Designing a minibinder against TsaE

The surface covered by the binder ran across a glycine-rich loop and the start of a helix, with exposed aromatic side chains on one flank and a mix of charged and nonpolar ones on the other. It belonged to TsaE, a tRNA threonylcarbamoyladenosine biosynthesis protein from the Patescibacteria group. All structures and binding outcomes here were computed predictions, and none was measured in an experiment.

The target sequence was: MKYEVKNLEELRAVADSVLRSFIEMPQKSNATVVGLSGDLGAGKTAFTKCVASILGINEVVTSPTFVLEKGYAIPRGSLLGERFTKLIHIDAYRLESEKEMQALEWEALLLDEHNLIFIEWPEQVKGVLPKDIIMISFQYVDEGVRSVTVE

The 92-residue binder started as: QEFTEEAYREVEREFRRLERMAAEIENFSPEGRRLFRAGARFYSEFRARYQRSRASGEISEADREWLYEDTFEPMRDILEQLRELLERDAAQ

The two are predicted to dock like this:
């Protein structure tokens, strides 16, 4: 699915659509992983904030570029709170190899079916991403316009 | 437009301050230097993104919103993380 979005409200609608699609997904024995690719300013950080807001997360969401990972509790009464208990935000920008994902205990994160994982700059760690990763690509199109492709 | 330019200059001033701090660290760890270089690359991309937004003329209201949420905020977060890194290494 490819969306052209003209403001942050339209971006939020795409985020809502993506999250609602997880309600209908078959239950998995491992984490649900969403990859966010695109250049700086293309929409990745804004999208993650929309996701957190829709999930009822009240904490300030920031990109964990140097700390690598931040986890947020998903409220039980929220849209996906019966399926997931944590939103885990990873930023692979500073990583130079897939081996560095070991410092995050990546395999353990993947084994927990209650983890919803959003990873920015997933191309930096392509070799350790699960095959069923949901890829979302963000592109600059024009002033005020971004393209969001959900694969 | 003037407010966005002021925000850009604040980011620039802070990055230059952190550059000076990094140059003065006596026991700057190899990991600390690597992370600082990654931060400097991020700053370079931030400058390029901002200059592209200006090159098409006046930054529109819609572009300003994207620029704040998806460019300035991530850059400010990086600056804060770099400051913490440098203070840690300077204390060694």
């Amino acid at each position: 699915m490819k969306y052209e979005v003209k403001n942050l409200e339209e971006l939020r609608a795409v985020a809502d659509s993506v999250l609602r699609s997880f309600i209908e997904m078959p239950q998995k024995s491992n984490a649900t992983v969403v990859g966010l690719s695109g250049d700086l300013g293309a929409g990745k950080t804004a999208f993650t904030k929309c996701v957190a807001s829709i999930l009822g997360i009240n904490e300030v969401v920031t990109s964990p570029t140097f700390v690598l990972e931040k986890g947020y509790a998903i409220p039980r009464g929220s849209l996906l709170g019966e399926r997931f208990t944590k939103l885990i935000h990873i930023d692979a920008y500073r990583l130079e190899s897939e081996k560095e994902m070991q410092a995050l205990e990546w395999e353990a994160l993947l084994l927990d079916e209650h983890n919803l994982i959003f990873i920015e700059w997933p191309e930096q760690v392509k070799g350790v991403l699960p095959k069923d990763i949901i890829m979302i690509s963000f592109q600059y199109v024009d002033e005020g316009v971004r393209s969001v492709t959900v694969e | 437009q003037e407010f966005t330019e002021e925000a850009y200059r604040e980011v620039e001033r802070e990055f230059r301050r952190l550059e000076r701090m990094a140059a003065e660290i006596e026991n700057f760890s190899p990991e600390g230097r690597r992370l600082f270089r990654a931060g400097a690359r991020f700053y370079s991309e931030f400058r390029a993104r901002y200059q592209r937004s200006r090159a098409s003329g006046e930054i529109s209201e819609a572009d300003r919103e994207w620029l704040y949420e998806d460019t300035f905020e991530p850059m400010r977060d990086i600056l804060e993380q770099l400051r913490e890194l440098l203070e840690r290494d300077a204390a060694q």

The binder met the target with its second and third helices. Each design added substitutions to the best binder so far, which we will call the baseline.

The first design changed D to F at position 70 and D to L at position 77, both in the third helix. D70 had hydrogen-bonded to the target's backbone from G41 through A46, and D77 had rested against the target's T62. The pair came out far behind in the prediction. The binder adopted a different pose, with F70 against the target's L8, L11, G43, A46 and R146. Such glycine-rich loops often cradle an anion, and a phenyl ring probably could not stand in for the carboxylate.

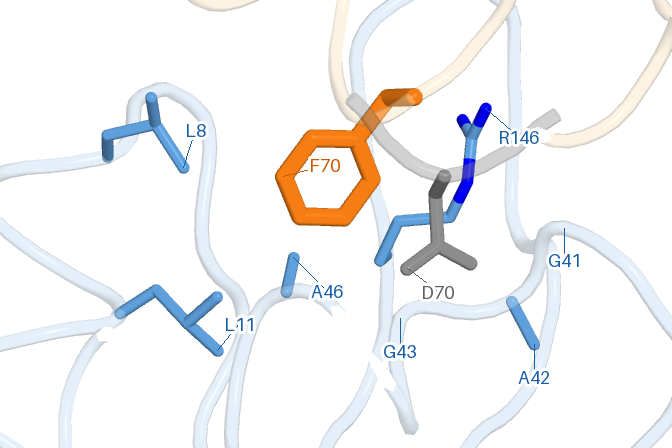
D to F at position 70 near the target's L8, G43, A46 and R146, with the old side chain gray, the new one orange and target residues blue. Each close-up shows one of several predicted models, with close polar atoms joined by dashes; the text goes by what most predictions agree on, which may be fewer bonds.

Next came D to Q at position 70 and Q to E at position 81. D70 had sat in that same loop, while Q81 had touched the target's F66 and hydrogen-bonded to its backbone. The prediction put this design far behind, and the binder could not be placed reliably. Glutamine may have been too long for the loop, or lacked the charge it needed, though the two substitutions were not separated.

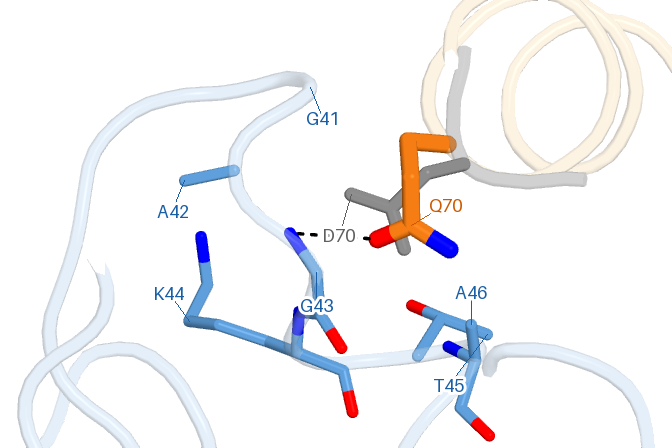
D to Q at position 70 beside the target's G41 through A46.

Another design paired T to A at position 71 with Q to E at position 81. The old residues had leaned on the target's L40 and F66, respectively. It came out ahead, and both substitutions entered the baseline. A71 and E81 kept those neighbors, although the hydrogen bond to F66 was gone, and the binder's F42 now reached the target's T65. Neither substitution could be credited alone, but the tolerance of E81 pointed to position 70 as the previous design's problem.

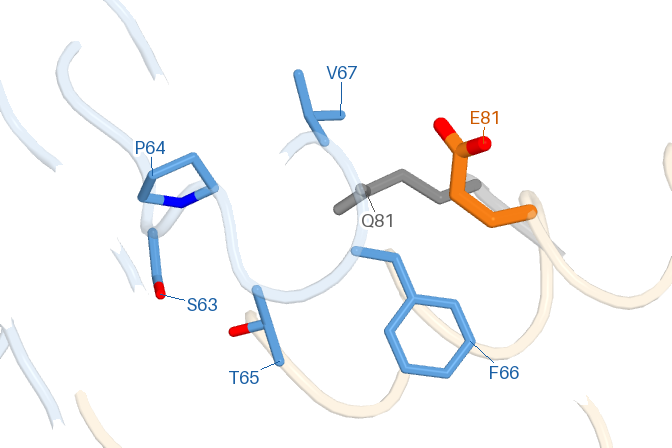
Q to E at position 81 beside the target's S63 through V67.

Then came A to I at position 38, in the second helix, and I to E at position 78, in the third. Both old residues had touched the target's F66, and I78 also met its T65. This design fell far behind in the prediction, with no dependable pose. Extra bulk at 38 could have crowded the target's ring, and a charge at 78 would probably have been costly to bury beside it.

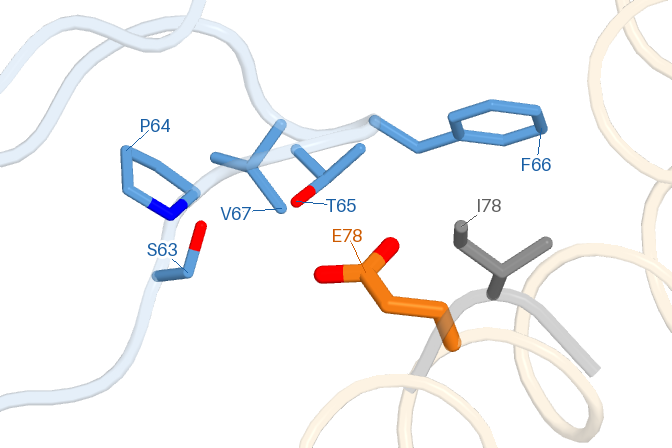
I to E at position 78, overlaid on the baseline pose near the target's T65 and F66.

The following design changed D to A at position 63 and E to K at position 69. D63 had formed a salt bridge with the target's R146 and hydrogen bonds with its Y140 and G144, while E69 had paired with its K49. The prediction came out about level, so the baseline stayed. A63 touched the target's E143, and K69 its L8 and A46. New bonds from the binder's R49 and S53 to the target's E143 may have offset the lost salt bridges.

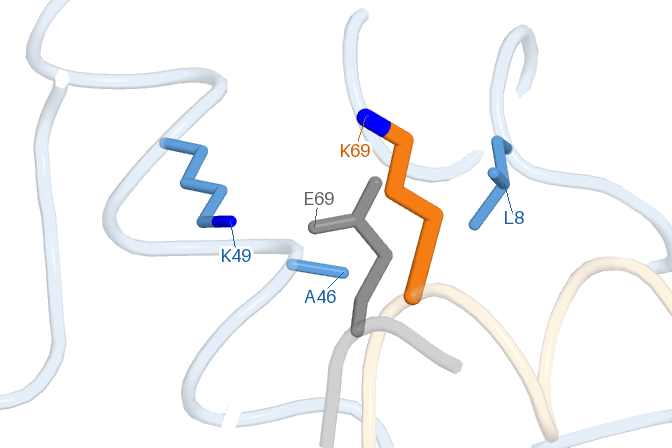
E to K at position 69 near the target's L8, A46 and K49.

W to I at position 66 was tried with E to A at position 84. W66 had spread across the target's V5, N7, L8, L11, G43, G144 and R146, hydrogen-bonding to the G144 backbone, whereas E84 had no lasting contact. This design came out ahead in the prediction and became the baseline. I66 touched only the target's N7, L8 and R146, A84 stayed clear, and the binder's A62 gained contact with N7. The contacts did not readily explain the gain, though a smaller side chain might have let the helix settle more comfortably.

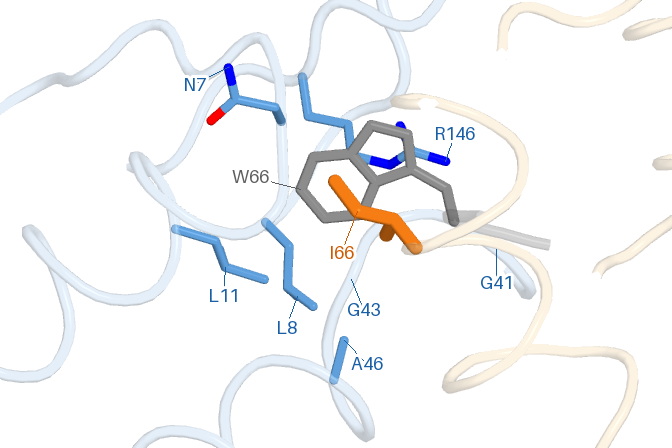
W to I at position 66 among the target's N7, L8, L11 and R146.

The next design combined E to D at position 65, L to M at position 67 and E to A at position 69. On the target, E65 had grazed L8, L67 had rested on G41, and E69 had bridged to K49. The result was essentially a tie, and nothing was carried forward. D65 and M67 made only slight contact, while A69 still lay against the target's A46 and K49. Again, the salt bridge from position 69 appeared dispensable.

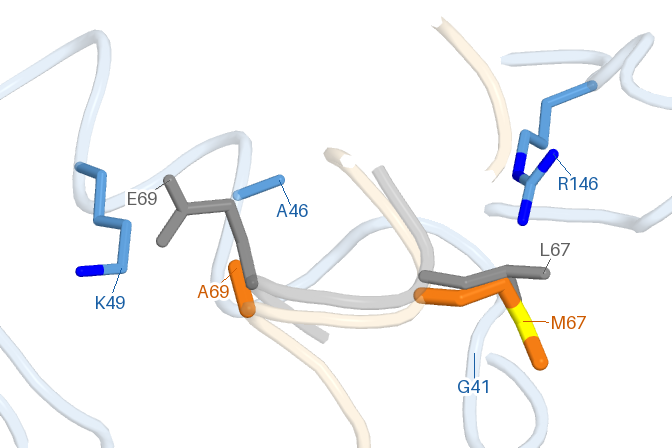
E to A at position 69 and L to M at position 67 near the target's G41, A46, K49 and R146.

Then came R to D at position 34, A to M at position 71 and E to N at position 73. R34 had formed salt bridges with the target's E96 and E100, A71 had touched its L40, and E73 had paired with its K49. The prediction placed this design about even with the baseline, which was retained. M71 stayed on L40, while D34 and N73 made no lasting contact. Perhaps these bridges contributed little, especially as R34 had also sat near the like charge of the target's R94.

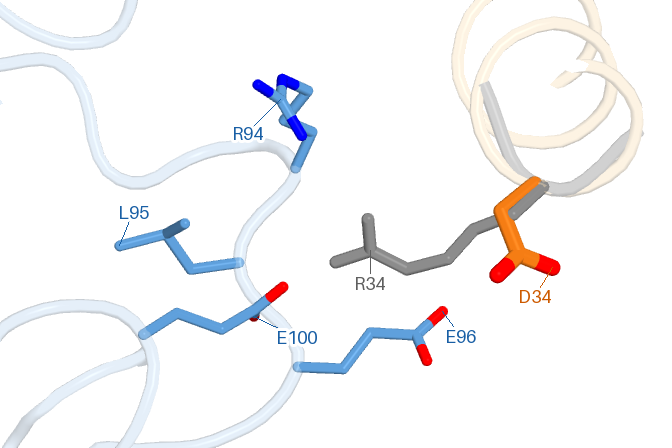
R to D at position 34 near the target's R94, E96 and E100.

Another design changed R to W at position 34, D to F at position 70 and P to S at position 74. The old residues had met the target's E96 and E100, its glycine-rich loop, and its S63, respectively. It came out far behind, and no trustworthy pose emerged. Losing the aspartate's hydrogen bonds was a likely cause, although the other substitutions could have contributed.

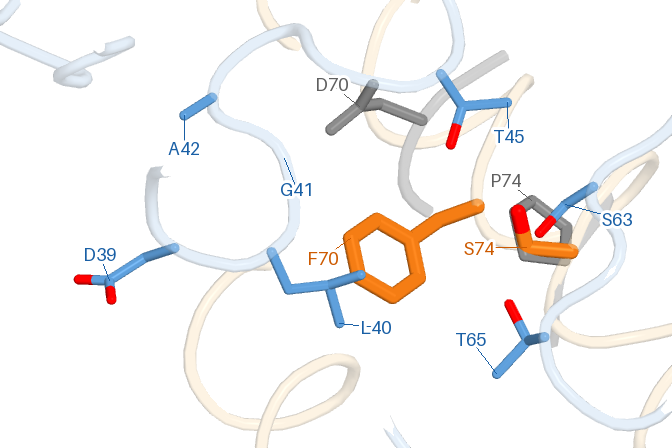
D to F at position 70 and P to S at position 74, overlaid on the baseline pose near the target's G41, T45 and S63.

R to E at position 17 came with L to Q at position 35. R17, in the first helix, had no regular partner on the target, and L35 had lain against the target's R94. In the prediction, this design came out behind. E17 remained out of contact, and Q35 only brushed the target's F66 and R94. Leucine probably suited the nonpolar stretch of that arginine better than a polar amide did.

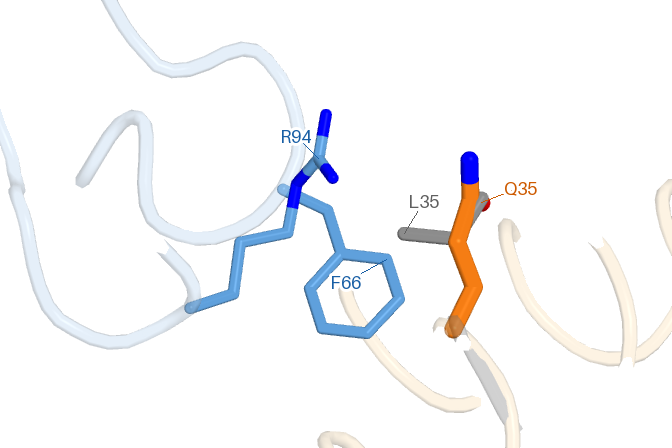
L to Q at position 35 near the target's F66 and R94.

Next were R to Y at position 34, G to L at position 39 and D to L at position 70. R34 had paired with the target's E96 and E100, G39 had skimmed its F66, and D70 had occupied its glycine-rich loop. The design landed far behind, without a reliable placement. Leucine is close to aspartate in shape, but its side chain cannot accept hydrogen bonds, which probably mattered at 70. Crowding at 39 was also possible.

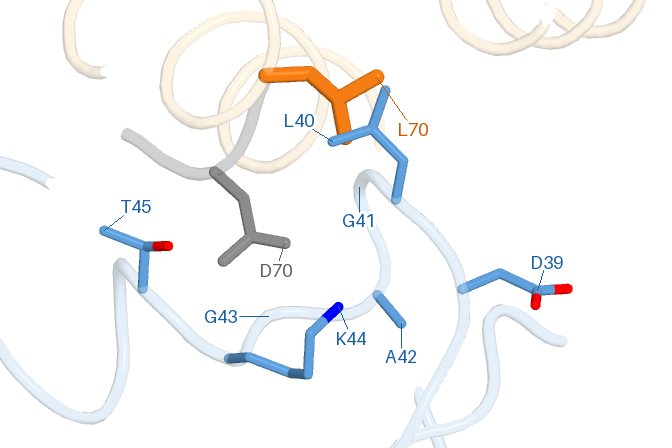
D to L at position 70, overlaid on the baseline pose beside the target's D39 through T45.

The following design changed R to A at position 16 and A to T at position 62. R16 had stood clear of the target, while A62 had touched the target's N7. The prediction was about level, and the baseline held. The new threonine kept that contact, reached the target's G144 and hydrogen-bonded to its K6 backbone. Meanwhile, the binder's D63 traded its bond to the target's Y140 for one to G144, so gains and losses may have balanced.

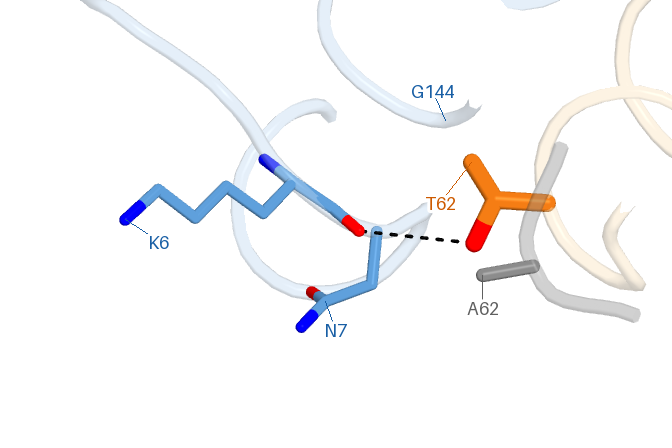
A to T at position 62 near the target's K6, N7 and G144.

Then R to E at position 41 was joined by E to D at position 73. R41 had lightly touched the target's Y93, and E73 had bridged to its K49. This pair came out behind in the prediction. Both contacts survived, although the binder's L67 lost contact with the target's G41. Those small differences did not clearly explain the decline.

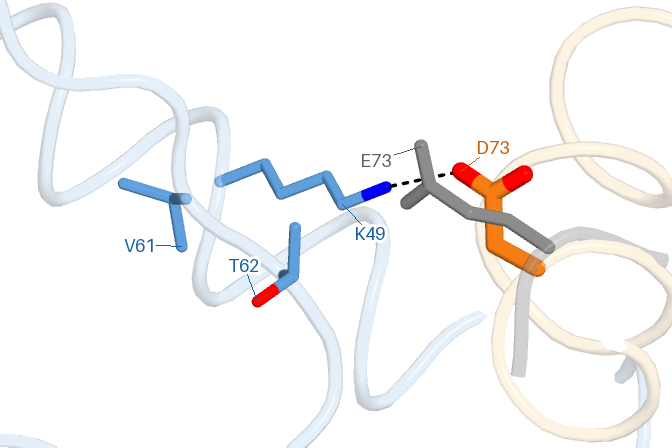
E to D at position 73 near the target's K49, V61 and T62.

Another design combined R to I at position 49, E to G at position 73 and P to T at position 74. Their target partners had been Y140, K49 and S63, respectively. The prediction left it far behind. I49 met the target's L40 instead, G73 lost contact, and T74 stayed on S63. Since an earlier design had given up the E73 bridge without apparent cost, likelier causes were the lost Y140 contact or a change in the third helix's backbone.

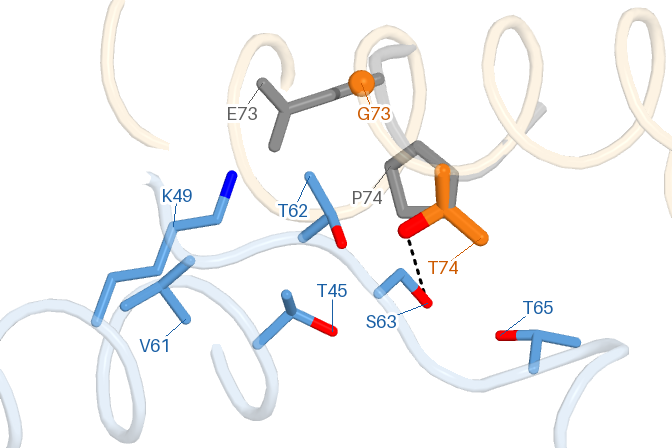
P to T at position 74 and E to G at position 73 near the target's T45, K49 and S63.

F to M at position 42 was tried with I to K at position 66. F42 had nestled among the target's L40, T65 and Y93, and I66 against its N7, L8 and R146. This design came out far behind, with its placement uncertain. Methionine may have filled the aromatic site poorly, or lysine may have been repelled by the target's R146.

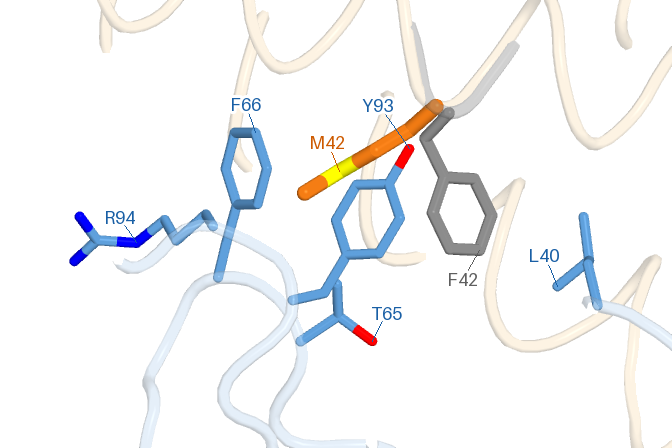
F to M at position 42, overlaid on the baseline pose among the target's L40, T65 and Y93.

Next came F to L at position 46, A to T at position 62 and E to D at position 69. F46 had grazed the target's L40, A62 had touched its N7, and E69 had met its A46 and K49. The prediction put this design ahead, and all three substitutions joined the baseline. L46 and D69 kept the same partners, including the salt bridge, while the threonine added the target's G144. The binder's S56 and S60 gained hydrogen bonds to the target's E143, which may have helped. Threonine at 62 had brought no gain earlier, suggesting a role for the other substitutions or the combination.

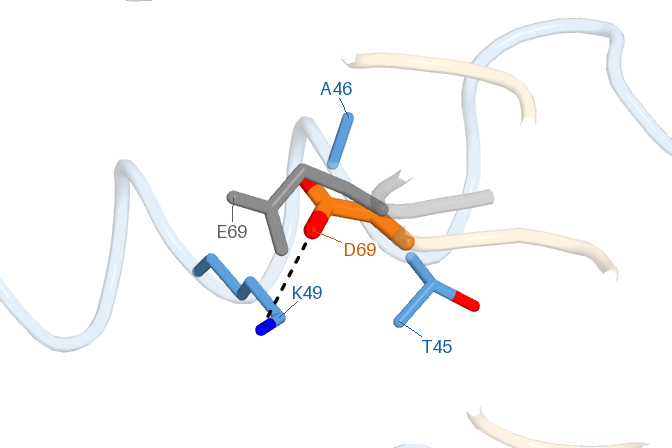
E to D at position 69 near the target's T45, A46 and K49.

R to K at position 41 was paired with S to A at position 53. The old residues had made glancing contact with the target's Y93 and E143, respectively. The design came out about level and was not kept. K41 still brushed Y93, while A53 made no lasting contact. Lysine preserved a positive charge that glutamate had earlier reversed, which might explain the milder result.

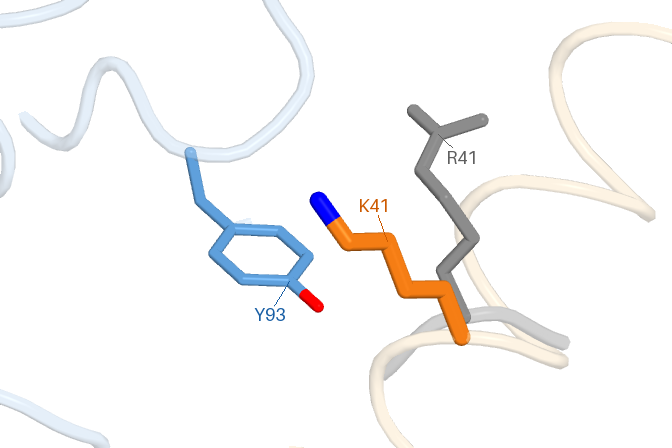
R to K at position 41 beside the target's Y93.

The best design therefore carried L46, T62, I66, D69, A71, E81 and A84. It came out far ahead of the starting binder in the prediction, with a confidently modelled interface.

Its sequence was: QEFTEEAYREVEREFRRLERMAAEIENFSPEGRRLFRAGARFYSELRARYQRSRASGEISETDREILYDDAFEPMRDILEELRALLERDAAQ

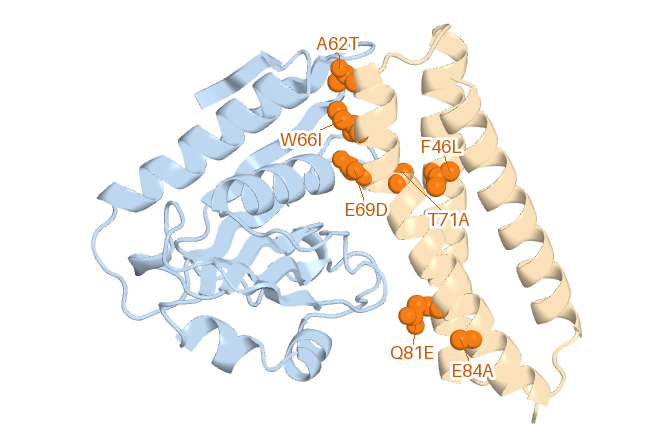
The whole final complex, with the target pale blue, the binder pale orange and side chains that differ from the start as orange spheres.

What did this target want from a binder? Above all, the predictions favored aspartate at position 70, accepting hydrogen bonds from the backbone of the target's glycine-rich loop. Every design that replaced it fell far behind, though each carried other substitutions too. They also favored a nonpolar face against the target's L40, F66, Y93 and R94, with leucine at binder position 35, a small residue at 38, phenylalanine at 42 and isoleucine at 78. At 66, a moderately sized hydrophobic side chain was enough.

The salt bridges from binder positions 34, 63, 69 and 73 seemed less important to predicted binding. Within the limits of substitutions tested in groups, the predictions argued against removing the carboxylate at 70, making the nonpolar face polar or crowded, putting a positive charge at 66, and changing R49, E73 and P74 together.